# Side-chain substitutions in a minibinder against an Amycolatopsis acyl-CoA thioesterase

## The starting design

The design is a 74-residue minibinder directed at an acyl-CoA thioesterase from Amycolatopsis.

Target sequence: MSRFRYHCMMRWSDLDVRGHVSDTSYLRYLGECRMELIQRLLPRYEALDLARGSVVTRQSMTYLRPLGYRAEPIAVETWVTDMKAAVVRFAYLVRDDAYGYLEGEADLVPVDLRYGTPRRLTENERTHFGAYREATDLSLVASTQNGG

Starting binder sequence: GTTEFTATPTATVPPEEVLAVIARFQADASLPVDERREDSNAKRTTTIEEVEIVPDEDGKTAEVRVTLTLTLES

The two are predicted to dock like this:
Amino acid sequence: MSRFRYHCMMRWSDLDVRGHVSDTSYLRYLGECRMELIQRLLPRYEALDLARGSVVTRQSMTYLRPLGYRAEPIAVETWVTDMKAAVVRFAYLVRDDAYGYLEGEADLVPVDLRYGTPRRLTENERTHFGAYREATDLSLVASTQNGG
Amino acid sequence: GTTEFTATPTATVPPEEVLAVIARFQADASLPVDERREDSNAKRTTTIEEVEIVPDEDGKTAEVRVTLTLTLES
């Protein structure tokens, strides 16, 4: 499996006046999930360097279903959908066993802290993020299964 | 439909705060359009189009200007 799963605990302050997880809270959930993945993938020193020296240059969220409070964790899944010399694109799904609640994307750009400019991904970063790249799956396209 | 907003927030900060202020500008850009949360399949995208960083002569501060586009699709 090429997907990382973060078990996200909710709190009342995550909700808006209608009782649903707010945009700001979703952004925080996705960021927490990405940070857990980075800390899992890279040696501690390199993980810290990337966490401190990167910028999300593009962020999108698609709202599938309102998410209300619950005491048990909600799953935040992430994987890599694209990777170039200086950018990694993460996809996200916030879900439980019954529903998807939010799909997300984020483009993460590492930066050189001395100048505030983009830097290339290191070979180690590329190798480890590549392990979470969802394959371009020609067998899935060919099979087009009707099973859900 | 599609709604698009562009903003160019600016701040002068010490060099060590440049990345943090860029992140703050991106987070703050989402606030004016927070009313679409009830729409099924609505999509919000925030994109940094440009970052300009101009240090002062002494290197004690830098002016940071970020051009952002926020797109809401529903």

The binder lays its third strand along a target strand, with backbone hydrogen bonds from binder N41 and A42 to target Y63, R44 to M61, T46 to Q59 and I48 to T57. From the binder's helix, L19 rests on target V111 and Q26 on V56. Binder R37, E38 and R44 form salt bridges with target D16, R18 and D23, respectively.

All structures here are computed, as is every verdict on whether binding rises, falls or holds. Each step makes substitutions in the baseline, the best design up to that point.

## Step 1: L19->Q, N41->A, R44->H

Predicted affinity decreases with L19->Q, N41->A and R44->H. The variant has no reliable pose, so any explanation is inferred from the baseline: glutamine puts a polar group against target V111, and histidine is poorly suited to keep the salt bridge with target D23. The starting design is retained.

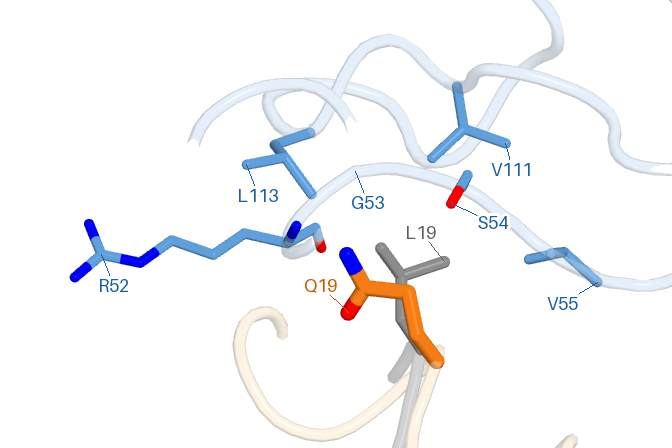
L19->Q overlaid on the earlier pose near target S54 and V111, with the old side chain gray, the new one orange and target residues blue. The close-ups each come from a single predicted structure, whose polar contacts are dashed; only those that persist from model to model count as bonds in the text.

## Step 2: R44->M, T46->V

R44->M and T46->V leave the modelled interaction essentially unchanged. Both strand positions keep their backbone bonds, to target M61 and Q59. The salt bridge with target D23 disappears, while binder L19 and I22 gain packing on target S54 and V55, perhaps in compensation. Neither substitution is kept.

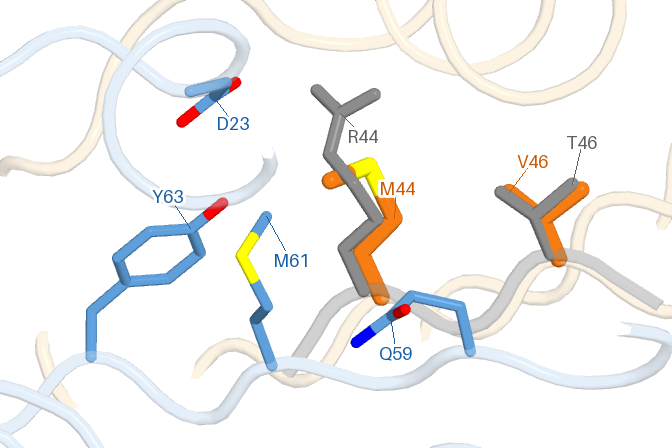
R44->M and T46->V with target D23, Q59, M61 and Y63.

## Step 3: E38->D, N41->T, A42->K

The calculation strongly favors E38->D, N41->T and A42->K. In the binder's loop, D38 gives up the salt bridge with target R18, and D39 takes it over. T41 only grazes target Y63, while K42 keeps its backbone bond there. Binder I22 and L31 gain packing on target V55 and D23. The binder may be settling into a better fit, although no single substitution can be credited. This becomes the baseline.

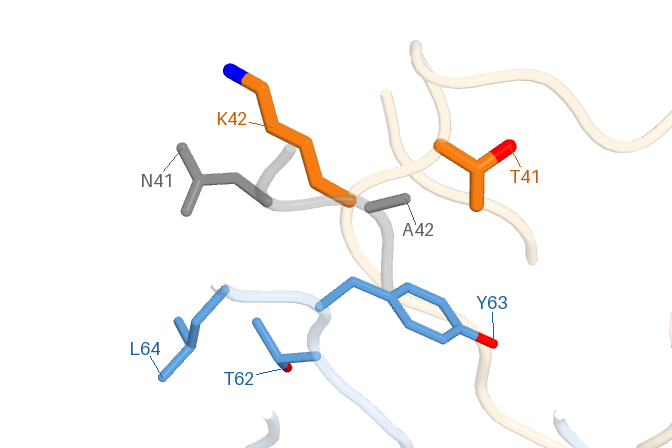
A42->K and N41->T beside target T62, Y63 and L64.

## Step 4: P32->G, R37->K, I48->V

With P32->G, R37->K and I48->V, the modelled interaction gets weaker. Binder R37 by now pairs with target D23; lysine preserves that bridge and adds a hydrogen bond to target Y63. V48 keeps its contacts with target T57. However, binder positions 31 and 32 both stop packing on D23, possibly because glycine loosens the helix. The baseline stands.

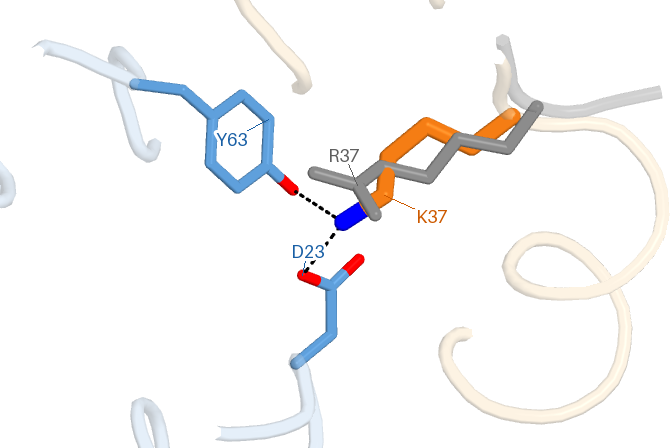
R37->K with target D23 and Y63.

## Step 5: L31->Y, D39->G, K43->F

L31->Y, D39->G and K43->F are heavily disfavored by the calculation, and no dependable pose emerges. Tyrosine may be too bulky where leucine lay against target D23 and T24, and glycine cannot pair with target R18. Removing binder K43's positive charge from beside target R58 does not rescue the set, which is dropped.

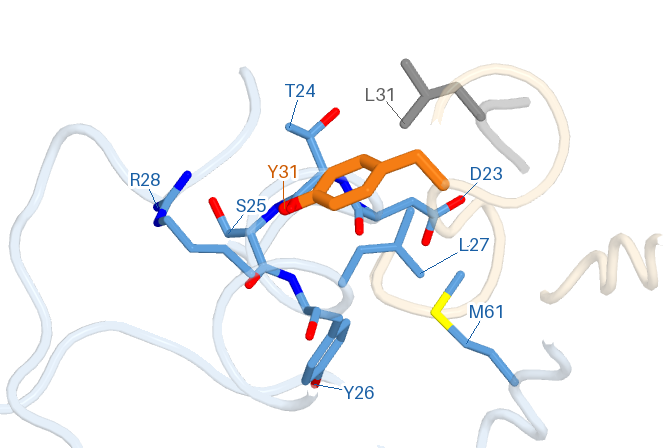
L31->Y superimposed on the earlier pose, near target D23, T24 and L27.

## Step 6: A27->L, T41->G, I48->M

Predicted affinity decreases sharply after A27->L, T41->G and I48->M. The binder cannot be placed with confidence. Its A27 and T41 had only brushed the target, whereas I48 both bonded to and packed on target T57. Losing a beta-branched residue, a type well suited to strands, may matter there. None is retained.

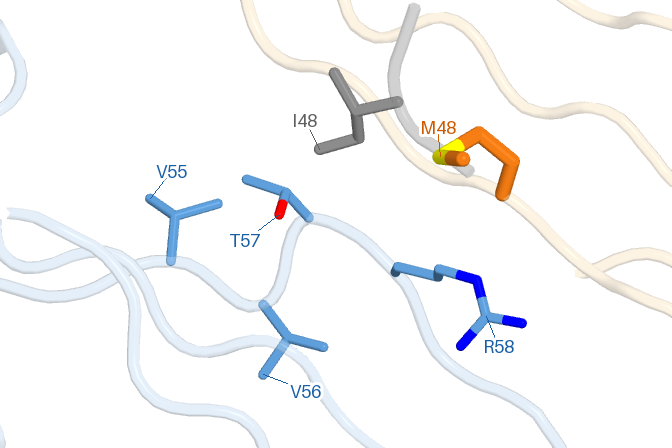
I48->M laid onto the earlier pose beside target V55 to R58.

## Step 7: T2->I, Q26->M

The modelled interaction gets stronger with T2->I and Q26->M. Binder Q26 had hydrogen-bonded to the backbone of target V56; methionine instead packs against V56 and R58. A flexible nonpolar chain plausibly suits the valine and the aliphatic stem of the arginine. Position 2 has no lasting target contact either way, though an indirect contribution remains possible. Both enter the baseline.

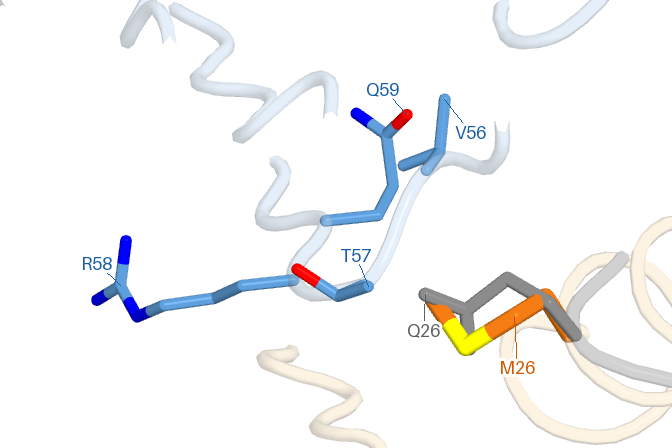
Q26->M against target V56, T57, R58 and Q59.

## Step 8: P32->E, R37->A

P32->E and R37->A bring a large decrease in predicted affinity. Binder R37 has no steady contact in this baseline, nor does alanine. As in step 4, replacing the proline accompanies a loss of packing by positions 31 and 32 on target D23, an acidic residue that glutamate may also repel. Binder K43 loses its packing on target T62. The pair is discarded.

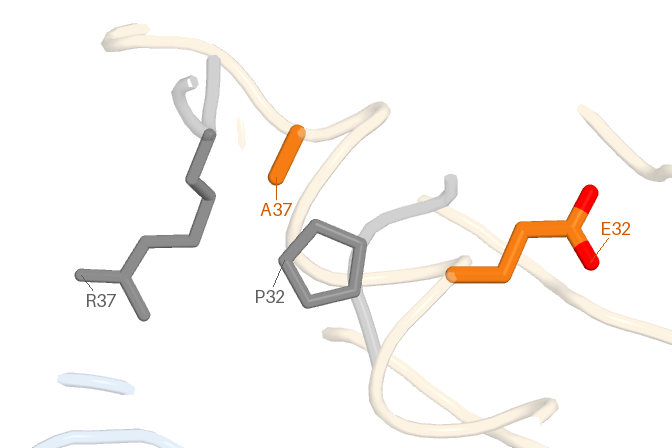
R37->A and P32->E, with the old binder laid onto the new pose and no target residue close enough to draw.

## Step 9: S30->I, R44->K, I48->D

Combining S30->I, R44->K and I48->D makes the modelled interaction much weaker, with no trustworthy pose. Binder S30 had made only glancing contacts, and R44 had packed on target Y63. Aspartate is a plausible culprit, since it favors strands poorly and puts a charge where isoleucine covered target T57. The baseline is unchanged.

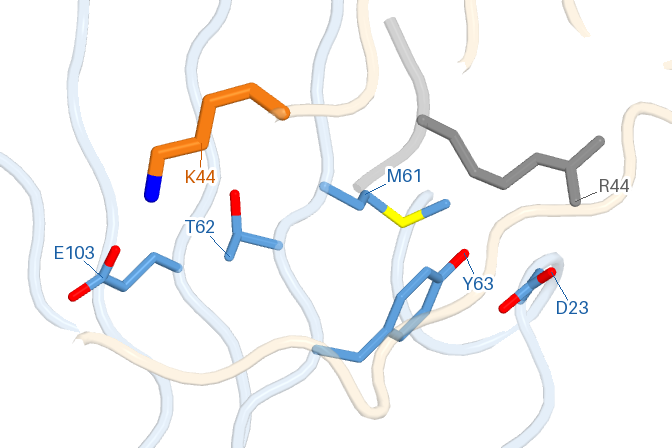
R44->K overlaid on the earlier pose near target D23, M61 and Y63.

## Step 10: I22->K, K43->L, T47->S

The calculation strongly disfavors I22->K, K43->L and T47->S. Again the pose is uncertain. Lysine brings a charge to the site where binder I22 packed on target V55, a likely mismatch. Binder K43 had rested on target T62, while T47 was marginal to the interface. All are set aside.

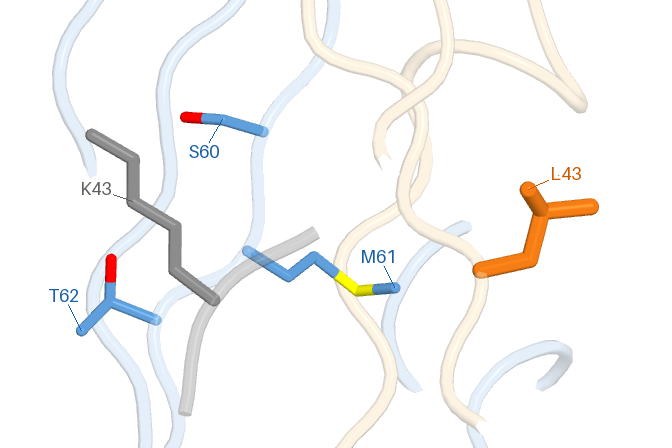
K43->L placed on the earlier pose beside target S60, M61 and T62.

## Step 11: L19->R, I22->Y

With L19->R and I22->Y, predicted affinity decreases steeply. Leucine had packed on target G53, V111 and L113; arginine instead lies on target R52 and S54 and bonds to the R52 backbone. Tyrosine stays on target V55 and adds packing and a hydrogen bond at target G116. The new bonds apparently cannot repay the lost hydrophobic fit, and the baseline remains.

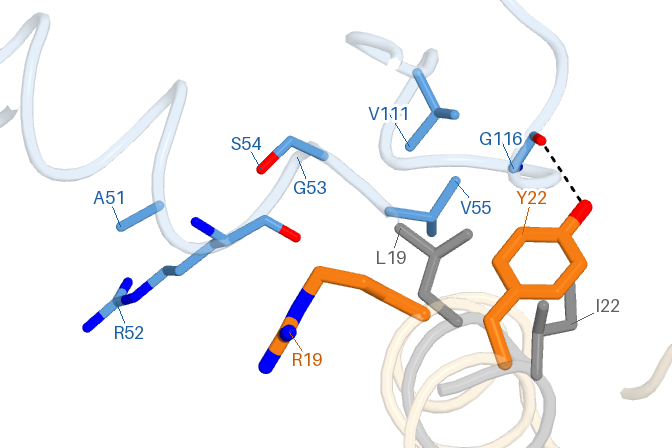
L19->R and I22->Y with target R52, S54, V55, V111 and G116.

## Step 12: K43->F, R44->I

K43->F and R44->I leave the modelled interaction far weaker. Phenylalanine packs on target S60 and T62, and isoleucine keeps arginine's contacts with target M61 and Y63. Binder R37 now approaches the similarly charged target R18, but the contacts otherwise do little to explain so large a loss. Neither is adopted.

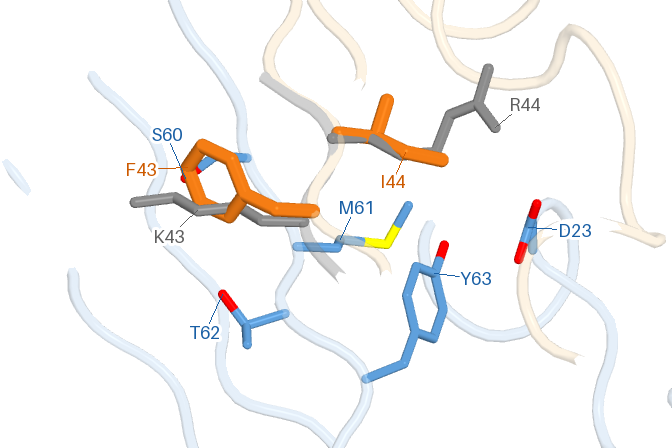
R44->I and K43->F with target D23 and S60 to Y63.

## Step 13: R37->N, T45->H

Predicted affinity decreases greatly with R37->N and T45->H. Histidine packs on target R58 and S60 as threonine did, and position 37 still lacks a steady partner. Binder D39 gains packing on target R18, and binder K43 is no longer close to R58. These contacts do not account for the result. The variant is dropped.

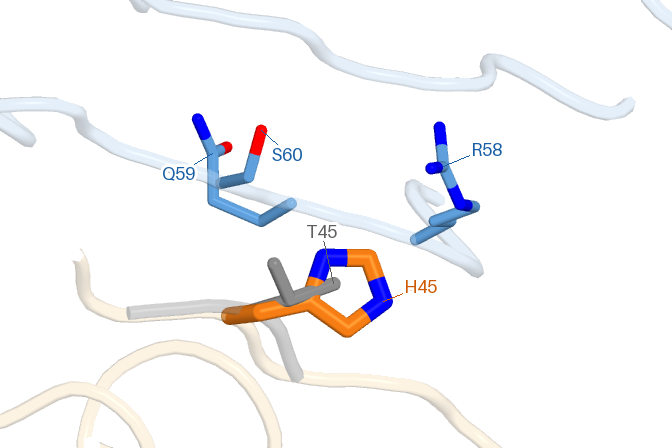
T45->H beside target R58, Q59 and S60.

## Step 14: P15->K, S30->V, R44->M

P15->K, S30->V and R44->M are favored by the calculation. Where serine scarcely reached the target, valine packs on target D23, T24 and L27. M44 retains the contacts with target M61 and Y63 and adds packing on D23, which binder L31 relinquishes. Position 15 has no steady contact. Since R44->M brought no gain in step 2, valine is an appealing explanation, but it is not tested alone. All three pass into the baseline.

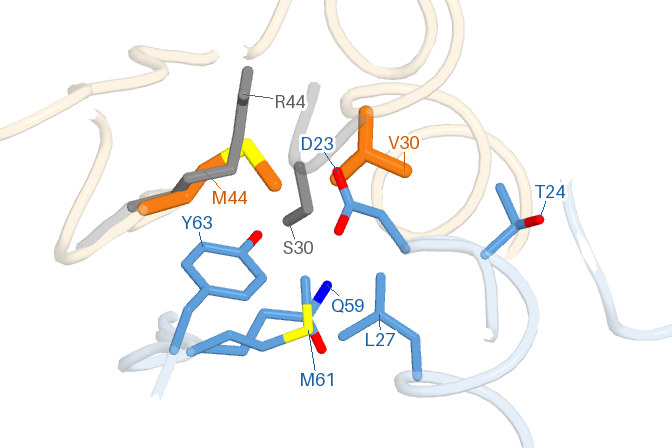
R44->M and S30->V with target D23, T24, L27, M61 and Y63.

## Step 15: D34->E, T45->I

D34->E and T45->I make little difference to predicted affinity. Glutamate adds a hydrogen bond to the backbone of target D23 but remains near its negative charge, and binder M44 loses its packing there. Isoleucine, beta-branched like threonine, still lies on target R58 and S60. The baseline is kept.

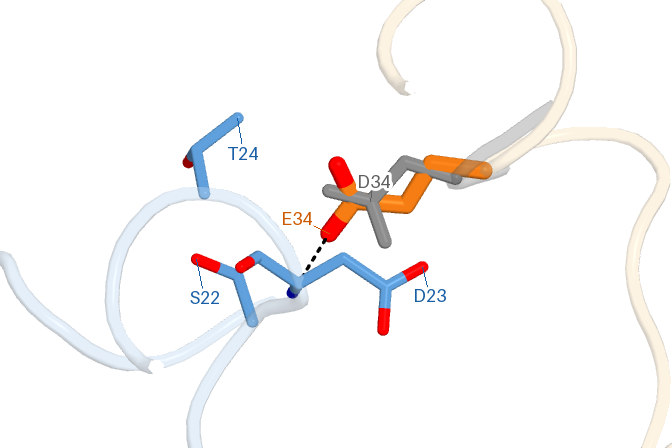
D34->E beside target S22, D23 and T24.

## Step 16: D34->E, T45->I, T46->V

The modelled interaction holds about level with D34->E, T45->I and T46->V. E34 and I45 repeat their contacts from step 15, and V46 keeps the backbone bond to target Q59. Valine is the only difference between these steps, suggesting that the threonine hydroxyl is dispensable. Nothing is carried forward.

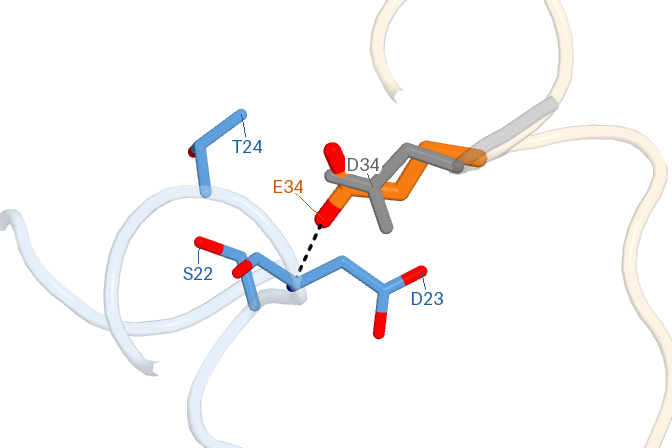
D34->E with target S22 to T24.

## Step 17: D34->V, R37->H, K43->E

D34->V, R37->H and K43->E are disfavored by the calculation. Valine removes a like-charge pairing with target D23, and glutamate removes another with target R58, without forming a salt bridge. Binder R37, which in this baseline bridges to D23 and packs on target Y63, gives way to a histidine that only hydrogen-bonds to D23. Binder M26 also leaves target Q59. These losses may outweigh the relief, and the baseline stands.

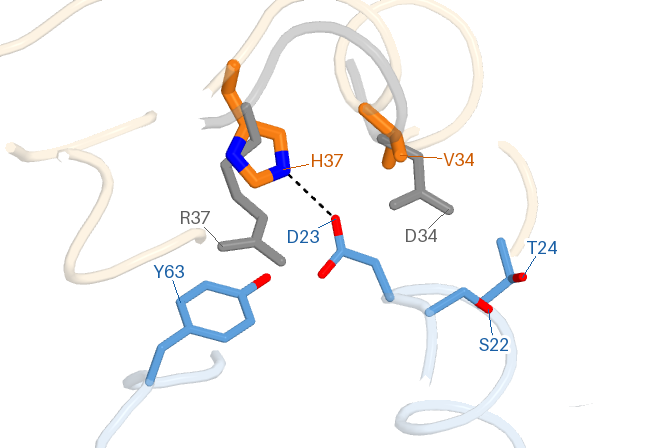
R37->H and D34->V with target S22, D23, T24 and Y63.

## Step 18: A27->E, S40->G, T46->V

Predicted affinity is roughly preserved with A27->E, S40->G and T46->V. Binder E27 merely skims target T24 and L27, position 40 has no steady contact, and V46 stays bonded to target Q59. Binder D38 replaces D39 opposite target R18, suggesting that either acid can serve. Binder M26 and M44 lose packing on Q59 and D23, respectively. The set is not adopted.

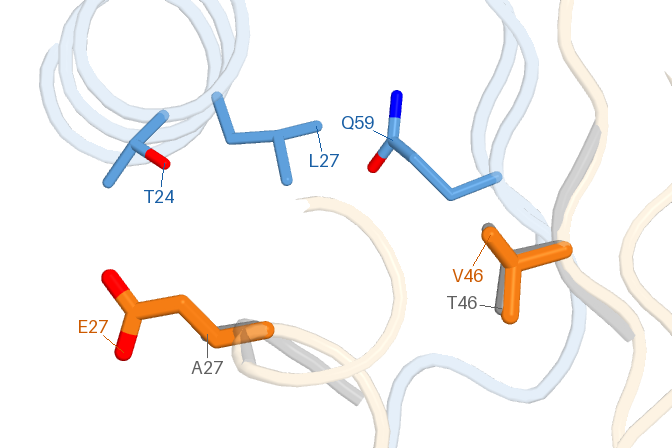
T46->V and A27->E with target T24, L27 and Q59.

## Step 19: F5->Y, D34->E, T45->I

The calculation is largely indifferent to F5->Y, D34->E and T45->I. Binder position 5 makes no steady target contact with either ring. The other contacts resemble those of step 15, with E34 also packing on target S22. The baseline stays in place.

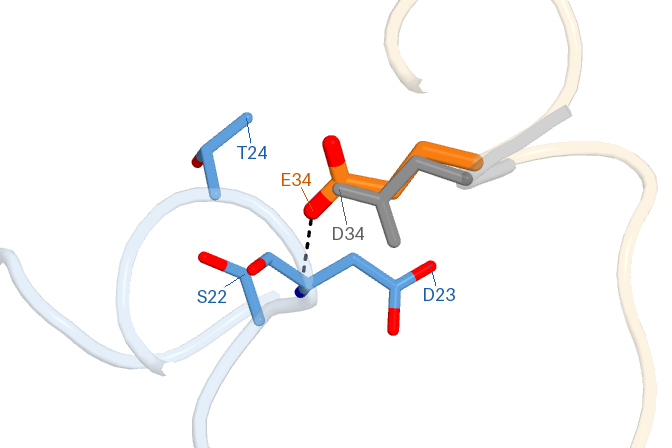
D34->E next to target S22, D23 and T24.

## What the target asks of a binder

The best design is that of step 14, carrying T2->I, P15->K, Q26->M, S30->V, E38->D, N41->T, A42->K and R44->M. Its modelled interface is confident, and its predicted affinity far exceeds that of the start.

Final binder sequence: GITEFTATPTATVPKEEVLAVIARFMADAVLPVDERRDDSTKKMTTTIEEVEIVPDEDGKTAEVRVTLTLTLES

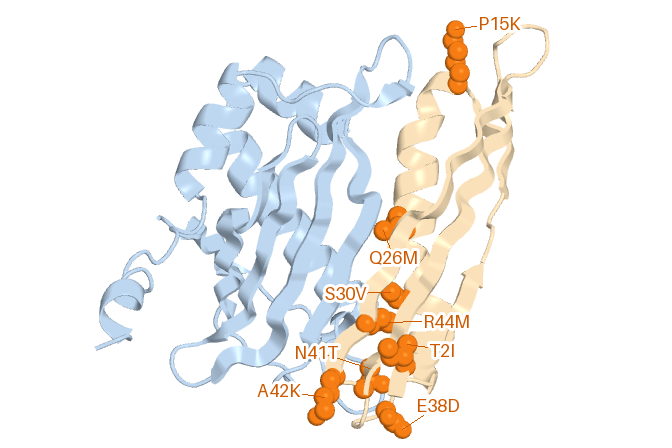
The final complex, with the target pale blue, the binder pale orange and side chains that differ from the start as orange spheres.

The predictions favor a binder strand paired through positions 42, 44, 46 and 48 with target Y63, M61, Q59 and T57. They favor isoleucine at 48, accept methionine at 44, and tolerate beta-branched residues, polar or nonpolar, at 45 and 46. Alongside it they favor a nonpolar helix face: L19 on target V111, M26 on V56 and R58, V30 on D23, T24 and L27, and L31 on T24. In the loop, they favor an acid facing target R18 and arginine at 37 near target D23.

The changes to avoid are less certain, because substitutions came in groups. Polar or charged replacements at binder positions 19, 22 and 48 appear only in disfavored variants, as does every replacement of P32, R37 or K43. An added hydrogen bond or the removal of a like-charge pair is no guarantee of higher predicted affinity, especially when existing packing is lost with it.